The starting design was a nanobody modelled against the septum formation-related domain-containing protein of an Actinomycetes bacterium, with its CDR2 against target loops and its CDR3 across neighbouring strands.

Target sequence: MRFRLTAASSVAIALAIGVSGCTTLGTLYEAYGPKPSATPIATPSFAPTGLIVLETGDCLDRAALEDDDRDTDPFVDCAEPHDLEVYVSYDLEGTREYPSVETIVADATAQCASYFTPFVGLDFGISILDFVFYYPTETSWAAGDRGVNCAVFDPYGSVEGTLKGAAY

Starting nanobody: QVQLQESGGGLVQPGGSLRLSCTASESLLRISFMGWYRQISGKERELVARIKIAGGLTDYSDSVKGRFTITRDNTKNTVYLQMNSLKRGDTAVYYCNAFLWADGKFKDIWGQGTQVTVSS

Modelled complex:
């Protein structure tokens, strides 16, 4: 289960006018830049219910993140080998009714691709890097979760250090 | 659940050509990478060629560069491996692979494998 703690809903509404990707990208690119270390890298909570909160700048071990038993902490220091790096977090728009998974996937694919280029420093279509995203379930949506987290990975394996500006 | 159907293997003489096909049961647009791996008898499975579905970026092992070409046809949900100038060392079982994100997890989907034999 995932949820986002950001109150970005009002900002997202204002950015609806700037659905032009460039303005949105520029804003989120600066949010990525000198991300303060003081953003709590909340010790990821492996609550008995298995809630995991992802935030921009998180570096993750894939196997631990995907472990249904939640025996292993998926969060790792970005200087250490990791499989995923969260490069943008945003909220889906919508009402109480859960949009189809197809609708969510289409939106997240477009948004994550648009934020990828300024983060990595190379167009998504020509980079060997790729992204995945985490999105609300029907259950978490009913509880108010609207969050999407875009995470970048190298298909050849783990990386050390941030992929910001990696330009490959 | 994505499934992969492979075809195109067989017996060929050195210097010959084969074309492998791999058709996905769902749209390729749900797939990050597709590719071909091979297992030479007595060795570990190794990457041959891979294509990033978004944008079409390709990657090849050094042993096949210039001889093999991977392409995609999104309208047929199919990836092709054109293998030219085949050598005896290319004899292997070739596996199609799809790497995708679904249900909050990375998934590797494998084809059943197709035998390629290069022999005089």
């Amino acid at each position: 289960m995932r949820f986002r703690l950001t109150a970005a809903s009002s900002v997202a509404i204002a950015l609806a006018i700037g659905v032009s990707g460039c303005t949105t990208l520029g804003t989120l690119y600066e949010a990525y830049g000198p991300k303060p270390s003081a953003t709590p890298i909340a010790t990821p909570s492996f609550a008995p219910t298995g809630l995991i909160v992802l935030e921009t700048g998180d570096c993750l071990d894939r196997a631990a993140l995907e472990d249904d038993d939640r025996d292993t902490d998926p969060f790792v220091d970005c200087a250490e080998p990791h499989d995923l790096e969260v490069y943008v977090s945003y909220d889906l728009e919508g009402t109480r009714e859960y949009p189809s998974v197809e609708t969510i996937v289409a939106d997240a694919t477009a948004q994550c691709a648009s934020y990828f280029t300024p983060f990595v420093g190379l167009d998504f279509g020509i980079s060997i890097l790729d992204f995945v995203f985490y999105y609300p379930t029907e259950t978490s949506w009913a509880a108010g979760d609207r969050g999407v987290n875009c995470a970048v990975f190298d298909p050849y394996g783990s990386v050390e250090g941030t992929l910001k500006g990696a330009a490959y | 659940q994505v499934q992969l159907q492979e075809s195109g293997g067989g017996l060929v003489q050195p210097g010959g050509s084969l074309r492998l096909s791999c058709t996905a049961s769902e749209s390729l647009l749900r797939i990050s990478f597709m590719g071909w791996y091979r297992q030479i008898s007595g060795k570990e499975r190794e990457l041959v060629a891979r294509i990033k579905i978004a944008g079409g970026l390709t990657d090849y092992s050094d042993s096949v560069k210039g001889r093999f070409t991977i392409t995609r046809d999104n309208t047929k949900n199919t990836v092709y491996l054109q293998m030219n100038s085949l050598k005896r060392g290319d004899t292997a079982v070739y596996y199609c692979n799809a790497f995708l994100w679904a249900d909050g997890k990375f998934k590797d989907i494998w084809g059943q494998g197709t035998q390629v034999t290069v022999s005089s």

Nothing here was measured, and every structure and outcome is a prediction. Numbering runs sequentially along each chain, without an antibody scheme.

In CDR2, Lys52 hydrogen-bonded to the target's backbone around Ser127. In CDR3, Phe99, Trp101 and Phe106 covered a patch that included the target's Val132, Tyr134 and Phe153. From CDR1, Phe33 met the target's Asp130 and Pro155. Each trial was compared with the best design so far, called the parent.

The first trial changed the binder's arginine 50 to tyrosine and phenylalanine 99 to tryptophan. The original residues lay against the target's Tyr156 and Phe153, respectively. The variant was predicted to bind much more weakly. It had no reliable pose, so crowding by the new rings was only a guess.

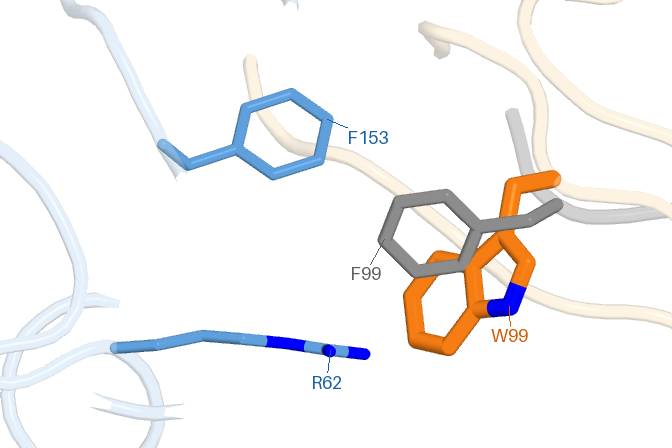
Phenylalanine 99 (gray) to tryptophan (orange), overlaid on the parent's pose, with the target's Arg62 and Phe153 in blue. In every panel, a dashed line is a polar contact in that particular model; the text counts only contacts that most of the models share.

Next came tryptophan 101 to glutamate and glycine 104 to glutamate. The tryptophan covered the target's Val132, Phe133 and Tyr134 and hydrogen-bonded to the Phe133 backbone, while the glycine grazed Glu66 and Tyr134. These mutations were expected to reduce affinity sharply. No dependable complex emerged, plausibly because carboxylates are costly to bury against nonpolar surfaces.

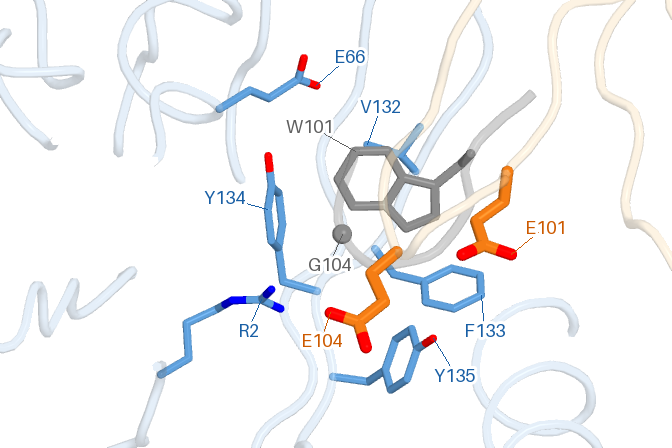
Tryptophan 101 and glycine 104 to glutamate, overlaid near the target's Glu66, Val132, Phe133 and Tyr134.

The third trial took leucine 57 to phenylalanine and phenylalanine 106 to tryptophan. Leu57 touched the target's Ile128. Phe106 sat among the target's Arg62, Leu84, Val132 and Phe153, its backbone hydrogen-bonded to Glu66. By the model, this variant was far less likely to bind. Its placement was uncertain, and either larger side chain may have outgrown its space.

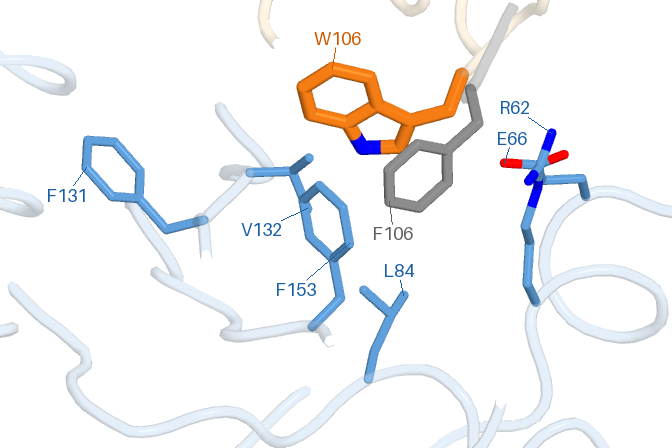
Phenylalanine 106 to tryptophan, overlaid among the target's Arg62, Leu84, Val132 and Phe153.

Lysine 52 to isoleucine was then paired with phenylalanine 99 to aspartate. The lysine rested on the target's Phe124 and hydrogen-bonded to the backbones of Phe124, Ser127 and Leu129, while Phe99 met the target's Phe153. The pair was predicted to diminish binding greatly. No trustworthy pose resulted. Either loss could have mattered, since an isoleucine side chain donates no hydrogen bonds and aspartate offers no ring.

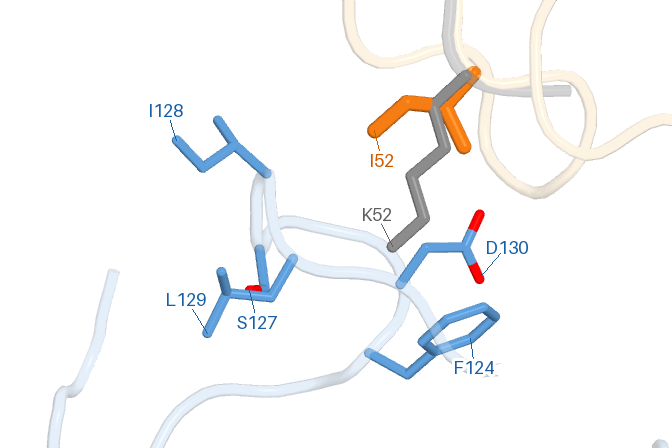
Lysine 52 to isoleucine, overlaid beside the target's Phe124, Ser127 and Leu129.

The fifth trial changed arginine 50 to threonine and leucine 57 to serine, replacing residues that touched the target's Tyr156 and Ile128. Much weaker binding was predicted. The nanobody could not be placed with confidence, perhaps because the shorter, polar side chains supplied too little packing.

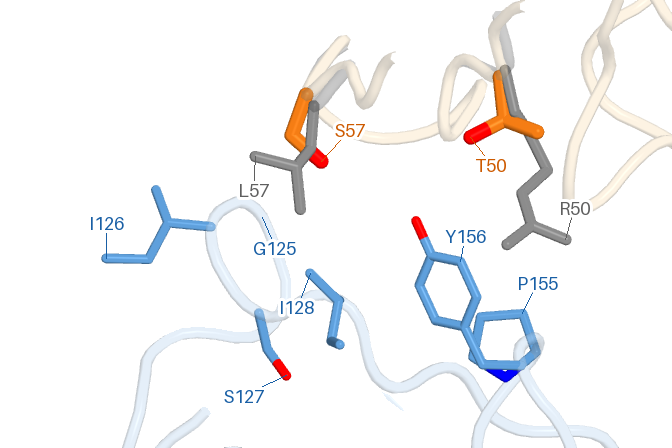
Arginine 50 to threonine and leucine 57 to serine, overlaid near the target's Ile128, Pro155 and Tyr156.

Also in CDR2, alanine 54 to glutamate came with glycine 55 to asparagine. The alanine lay on the target's Phe124, and the glycine brushed Gly125. Affinity was expected to fall steeply. No clear binding mode was found. A charge beside the aromatic ring, or the loss of glycine's backbone freedom, might have been responsible.

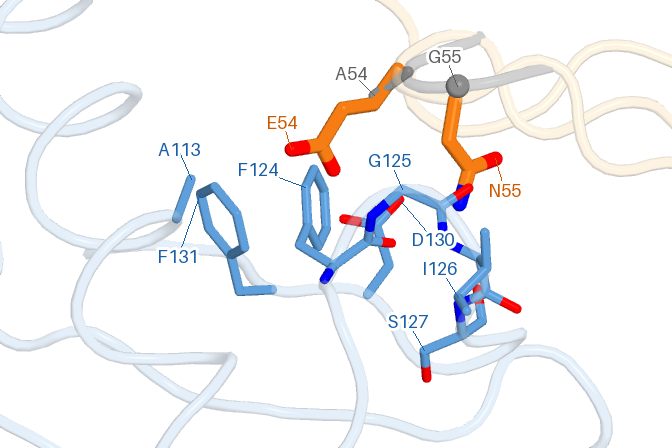
Alanine 54 to glutamate and glycine 55 to asparagine, overlaid beside the target's Phe124 and Gly125.

The seventh trial changed phenylalanine 99 to tyrosine and phenylalanine 106 to leucine. Both original rings touched the target's Phe153. The model rated the variant less likely to bind. Its pose was doubtful, leaving open whether the added hydroxyl or the lost ring mattered more.

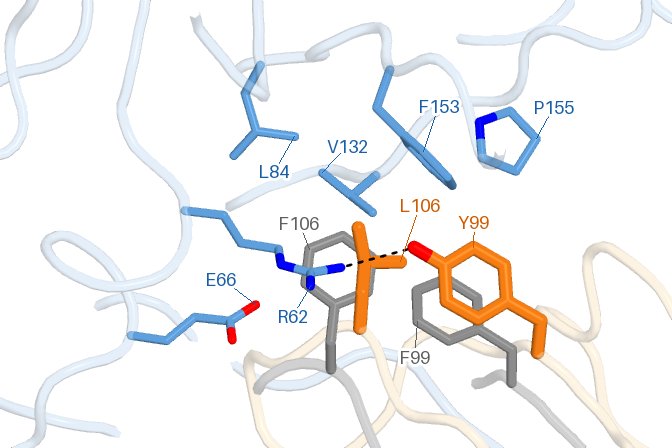
Phenylalanine 99 to tyrosine and phenylalanine 106 to leucine, with the target's Leu84, Val132 and Phe153.

Lysine 105 to arginine was tried next. The lysine lay against the target's Glu66 and formed a salt bridge with Asp68. Predicted binding was essentially unchanged, and the parent was kept. Arginine made the same contacts, suggesting that either long, positive side chain suited this acidic spot.

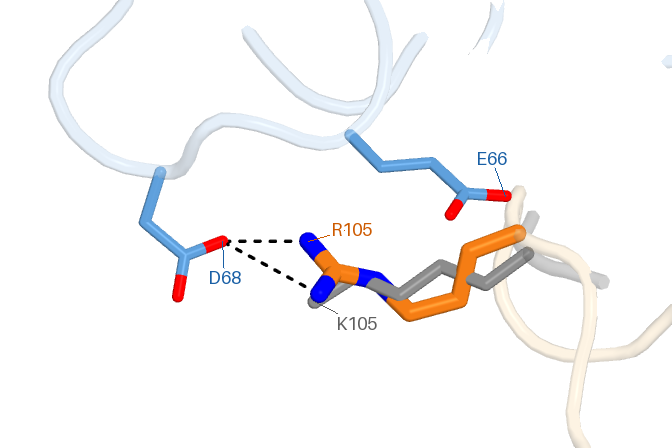
Lysine 105 to arginine, beside the target's Glu66 and Asp68.

The ninth trial combined serine 32 to leucine with phenylalanine 106 to isoleucine. The serine skimmed the target's Asp130, and the phenylalanine occupied the site around Leu84 and Val132. This design was predicted to bind far more weakly. It lacked a credible pose. Leucine may have suited the acidic neighbour poorly, or branched isoleucine may have fitted worse than a flat ring.

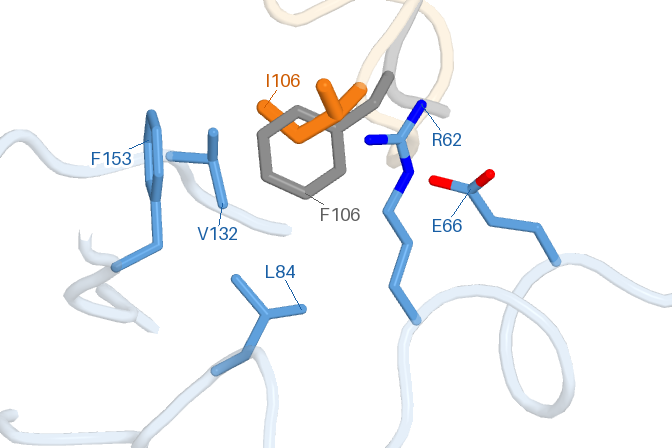
Phenylalanine 106 to isoleucine, overlaid among the target's Arg62, Leu84, Val132 and Phe153.

Then phenylalanine 99 to aspartate was joined with lysine 105 to arginine. The old ring touched the target's Phe153, and the lysine Glu66 and Asp68. Together they were expected to reduce affinity greatly, and no reliable complex emerged. Since the arginine alone had been neutral, the likely cause was aspartate putting a charge where two rings had met.

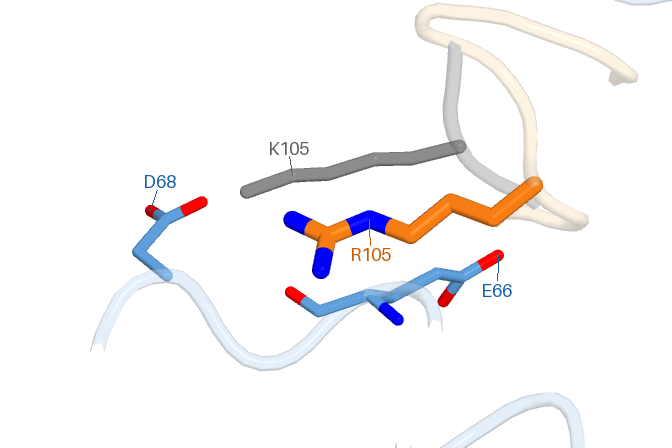
Lysine 105 to arginine, overlaid near the target's Glu66 and Asp68.

The eleventh trial changed glycine 104 to methionine, where the glycine had only grazed the target's Glu66 and Tyr134. The variant was predicted to bind much more tightly and became the parent. Met104 settled against the target's Tyr134 and Tyr135, although the binder's Lys105 lost its contact with Glu66. The flexible, nonpolar side chain probably covered aromatic surface that glycine could not reach.

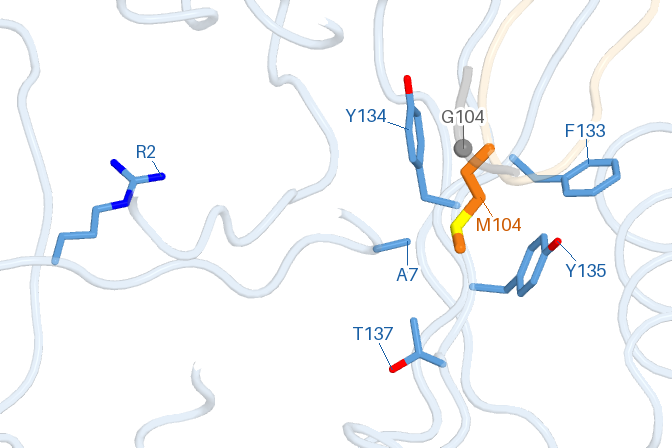
Glycine 104 to methionine, with the target's Tyr134 and Tyr135.

On this parent came leucine 57 to lysine and phenylalanine 106 to isoleucine, replacing the partners of the target's Ile128 and of the site around Leu84. By the model, binding became far less likely. Lys57 still touched Ile128, while Ile106 lost Leu84 but kept the ring's other contacts. Elsewhere, the binder's Arg30 gained a hydrogen bond to the target's Phe131 backbone, and Lys105 regained Glu66. Poorer filling of the site may have outweighed these gains, though the new charge beside Ile128 could also have contributed.

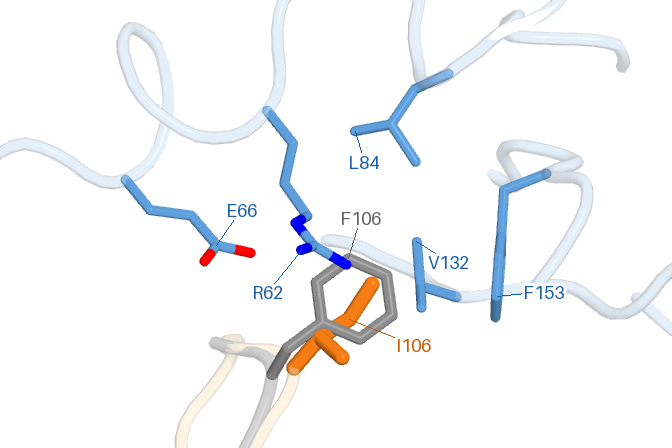
Phenylalanine 106 to isoleucine, with the target's Arg62, Leu84, Val132 and Phe153.

The thirteenth trial took leucine 28 to methionine and phenylalanine 106 to tyrosine. The leucine, in CDR1, touched the target's Glu102, and the phenylalanine lay among Arg62, Leu84, Val132 and Phe153. The mutations were predicted to diminish binding severely. Met28 found no lasting partner, and Tyr106 lost both Leu84 and the backbone hydrogen bond to Glu66. The hydroxyl may have displaced the ring, but neither mutation was tested alone.

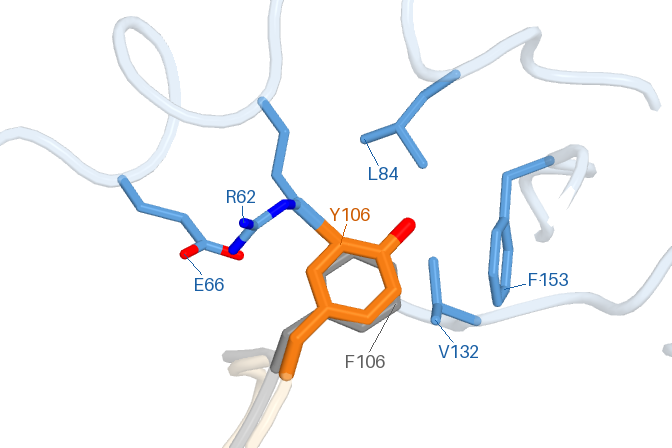
Phenylalanine 106 to tyrosine, with the target's Arg62, Glu66, Leu84 and Phe153.

Arginine 30 to glycine was next combined with methionine 104 to glycine. The arginine formed a salt bridge with the target's Asp130 and lay along Phe131 and Phe133, while the methionine covered Tyr134 and Tyr135. This variant was predicted to bind more weakly. The nanobody shifted, with Gly30 just brushing the target's Pro34 and Pro36, and Gly104 its Glu66. The binder's Trp101 lost its hold on Phe133 but reached Leu84, Lys105 regained Glu66, and the Phe106 backbone bonded to Arg62. These new contacts apparently could not make up for two missing side chains.

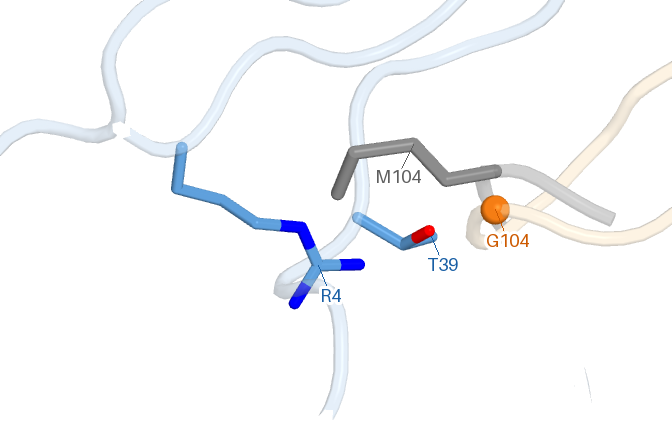
Methionine 104 to glycine, with the parent overlaid on the new pose near the target's Arg4 and Thr39.

The fifteenth trial changed serine 32 to asparagine and methionine 104 to valine. The serine lightly touched the target's Asp130, and the methionine rested on Tyr134 and Tyr135. A large reduction in affinity was expected. No convincing pose was found. Valine may have been too short to reach the tyrosines, though the asparagine could share the blame.

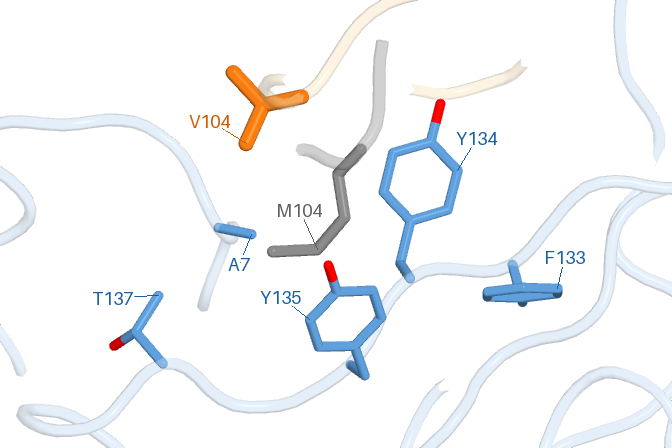
Methionine 104 to valine, overlaid near the target's Tyr134 and Tyr135.

Back in CDR2, glycine 56 to threonine accompanied leucine 57 to alanine. The glycine had no steady partner, and the leucine touched the target's Ile128. The pair was expected to enhance affinity and was carried forward. Thr56 made a backbone-to-backbone hydrogen bond with the target's Gly125, and Ala57 still touched Ile128. The binder's Phe33 gained Ile128 and Phe153, and its Arg50 gained Pro155, while its Asp59 lost a hydrogen bond to Tyr156. Together, the mutations may have let this face settle closer to the target.

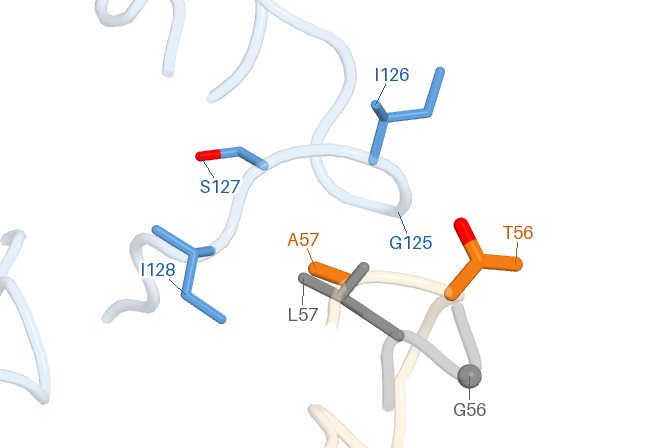
Glycine 56 to threonine and leucine 57 to alanine, beside the target's Gly125 and Ile128.

The next trial changed phenylalanine 33 to tyrosine and lysine 105 to arginine. The phenylalanine touched the target's Ile128, Asp130, Phe153 and Pro155, and the lysine paired with Asp68. These mutations were predicted to boost binding, and both were kept. Tyr33 hydrogen-bonded to the Ile128 backbone, with its packing now limited to Pro155. Arg105 retained the salt bridge, lay against the target's Glu66 and bonded to its backbone. The added hydrogen bonds probably helped. Arginine's earlier neutrality pointed toward the tyrosine, but it made new contacts in this parent, so the credit remained uncertain.

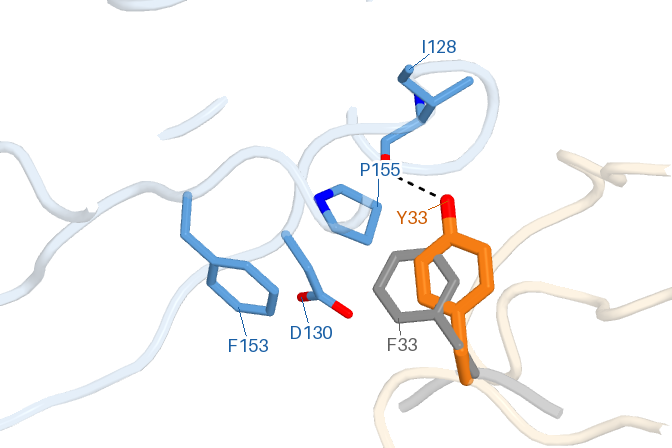
Phenylalanine 33 to tyrosine, with the target's Ile128, Asp130, Phe153 and Pro155.

That design was the best overall. It carried Tyr33, Thr56, Ala57, Met104 and Arg105, had a confidently modelled interface, and was predicted to bind much more tightly than the start.

Final nanobody: QVQLQESGGGLVQPGGSLRLSCTASESLLRISYMGWYRQISGKERELVARIKIAGTATDYSDSVKGRFTITRDNTKNTVYLQMNSLKRGDTAVYYCNAFLWADMRFKDIWGQGTQVTVSS

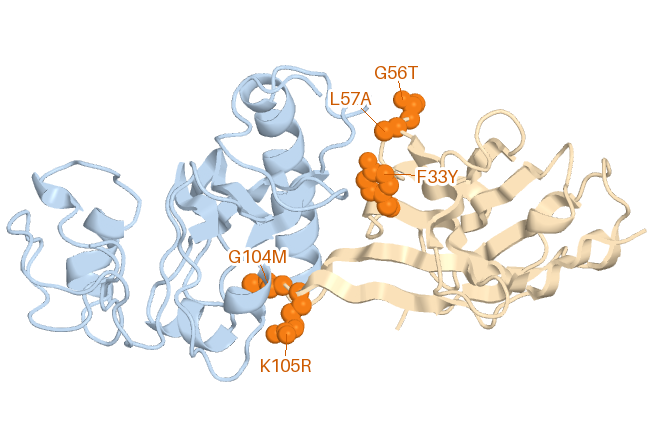
The final complex, with the target pale blue, the binder pale orange and the mutated side chains as orange spheres.

For this target, the predictions favored a nonpolar CDR3 core: Phe99 on the target's Phe153, Trp101 along Val132 to Tyr134, and Phe106 reaching Leu84. A long, flexible methionine at binder position 104, against the target's Tyr134 and Tyr135, was the one gain traced to a single mutation.

Around that core, they favored hydrogen bonds to the target's backbone between Phe124 and Leu129, supplied by the binder's Lys52, Tyr33 and Thr56, with a small alanine at 57. Position 105 suited a positive side chain facing the target's Glu66 and Asp68.

The predictions argued against acidic residues in the core, short side chains at 104 and every replacement tried for Phe99 or Phe106, as well as the changes to Arg50, Lys52, Ala54 and Gly55. Those warnings came mostly from paired mutations, so they were firmer as a pattern than for any one residue.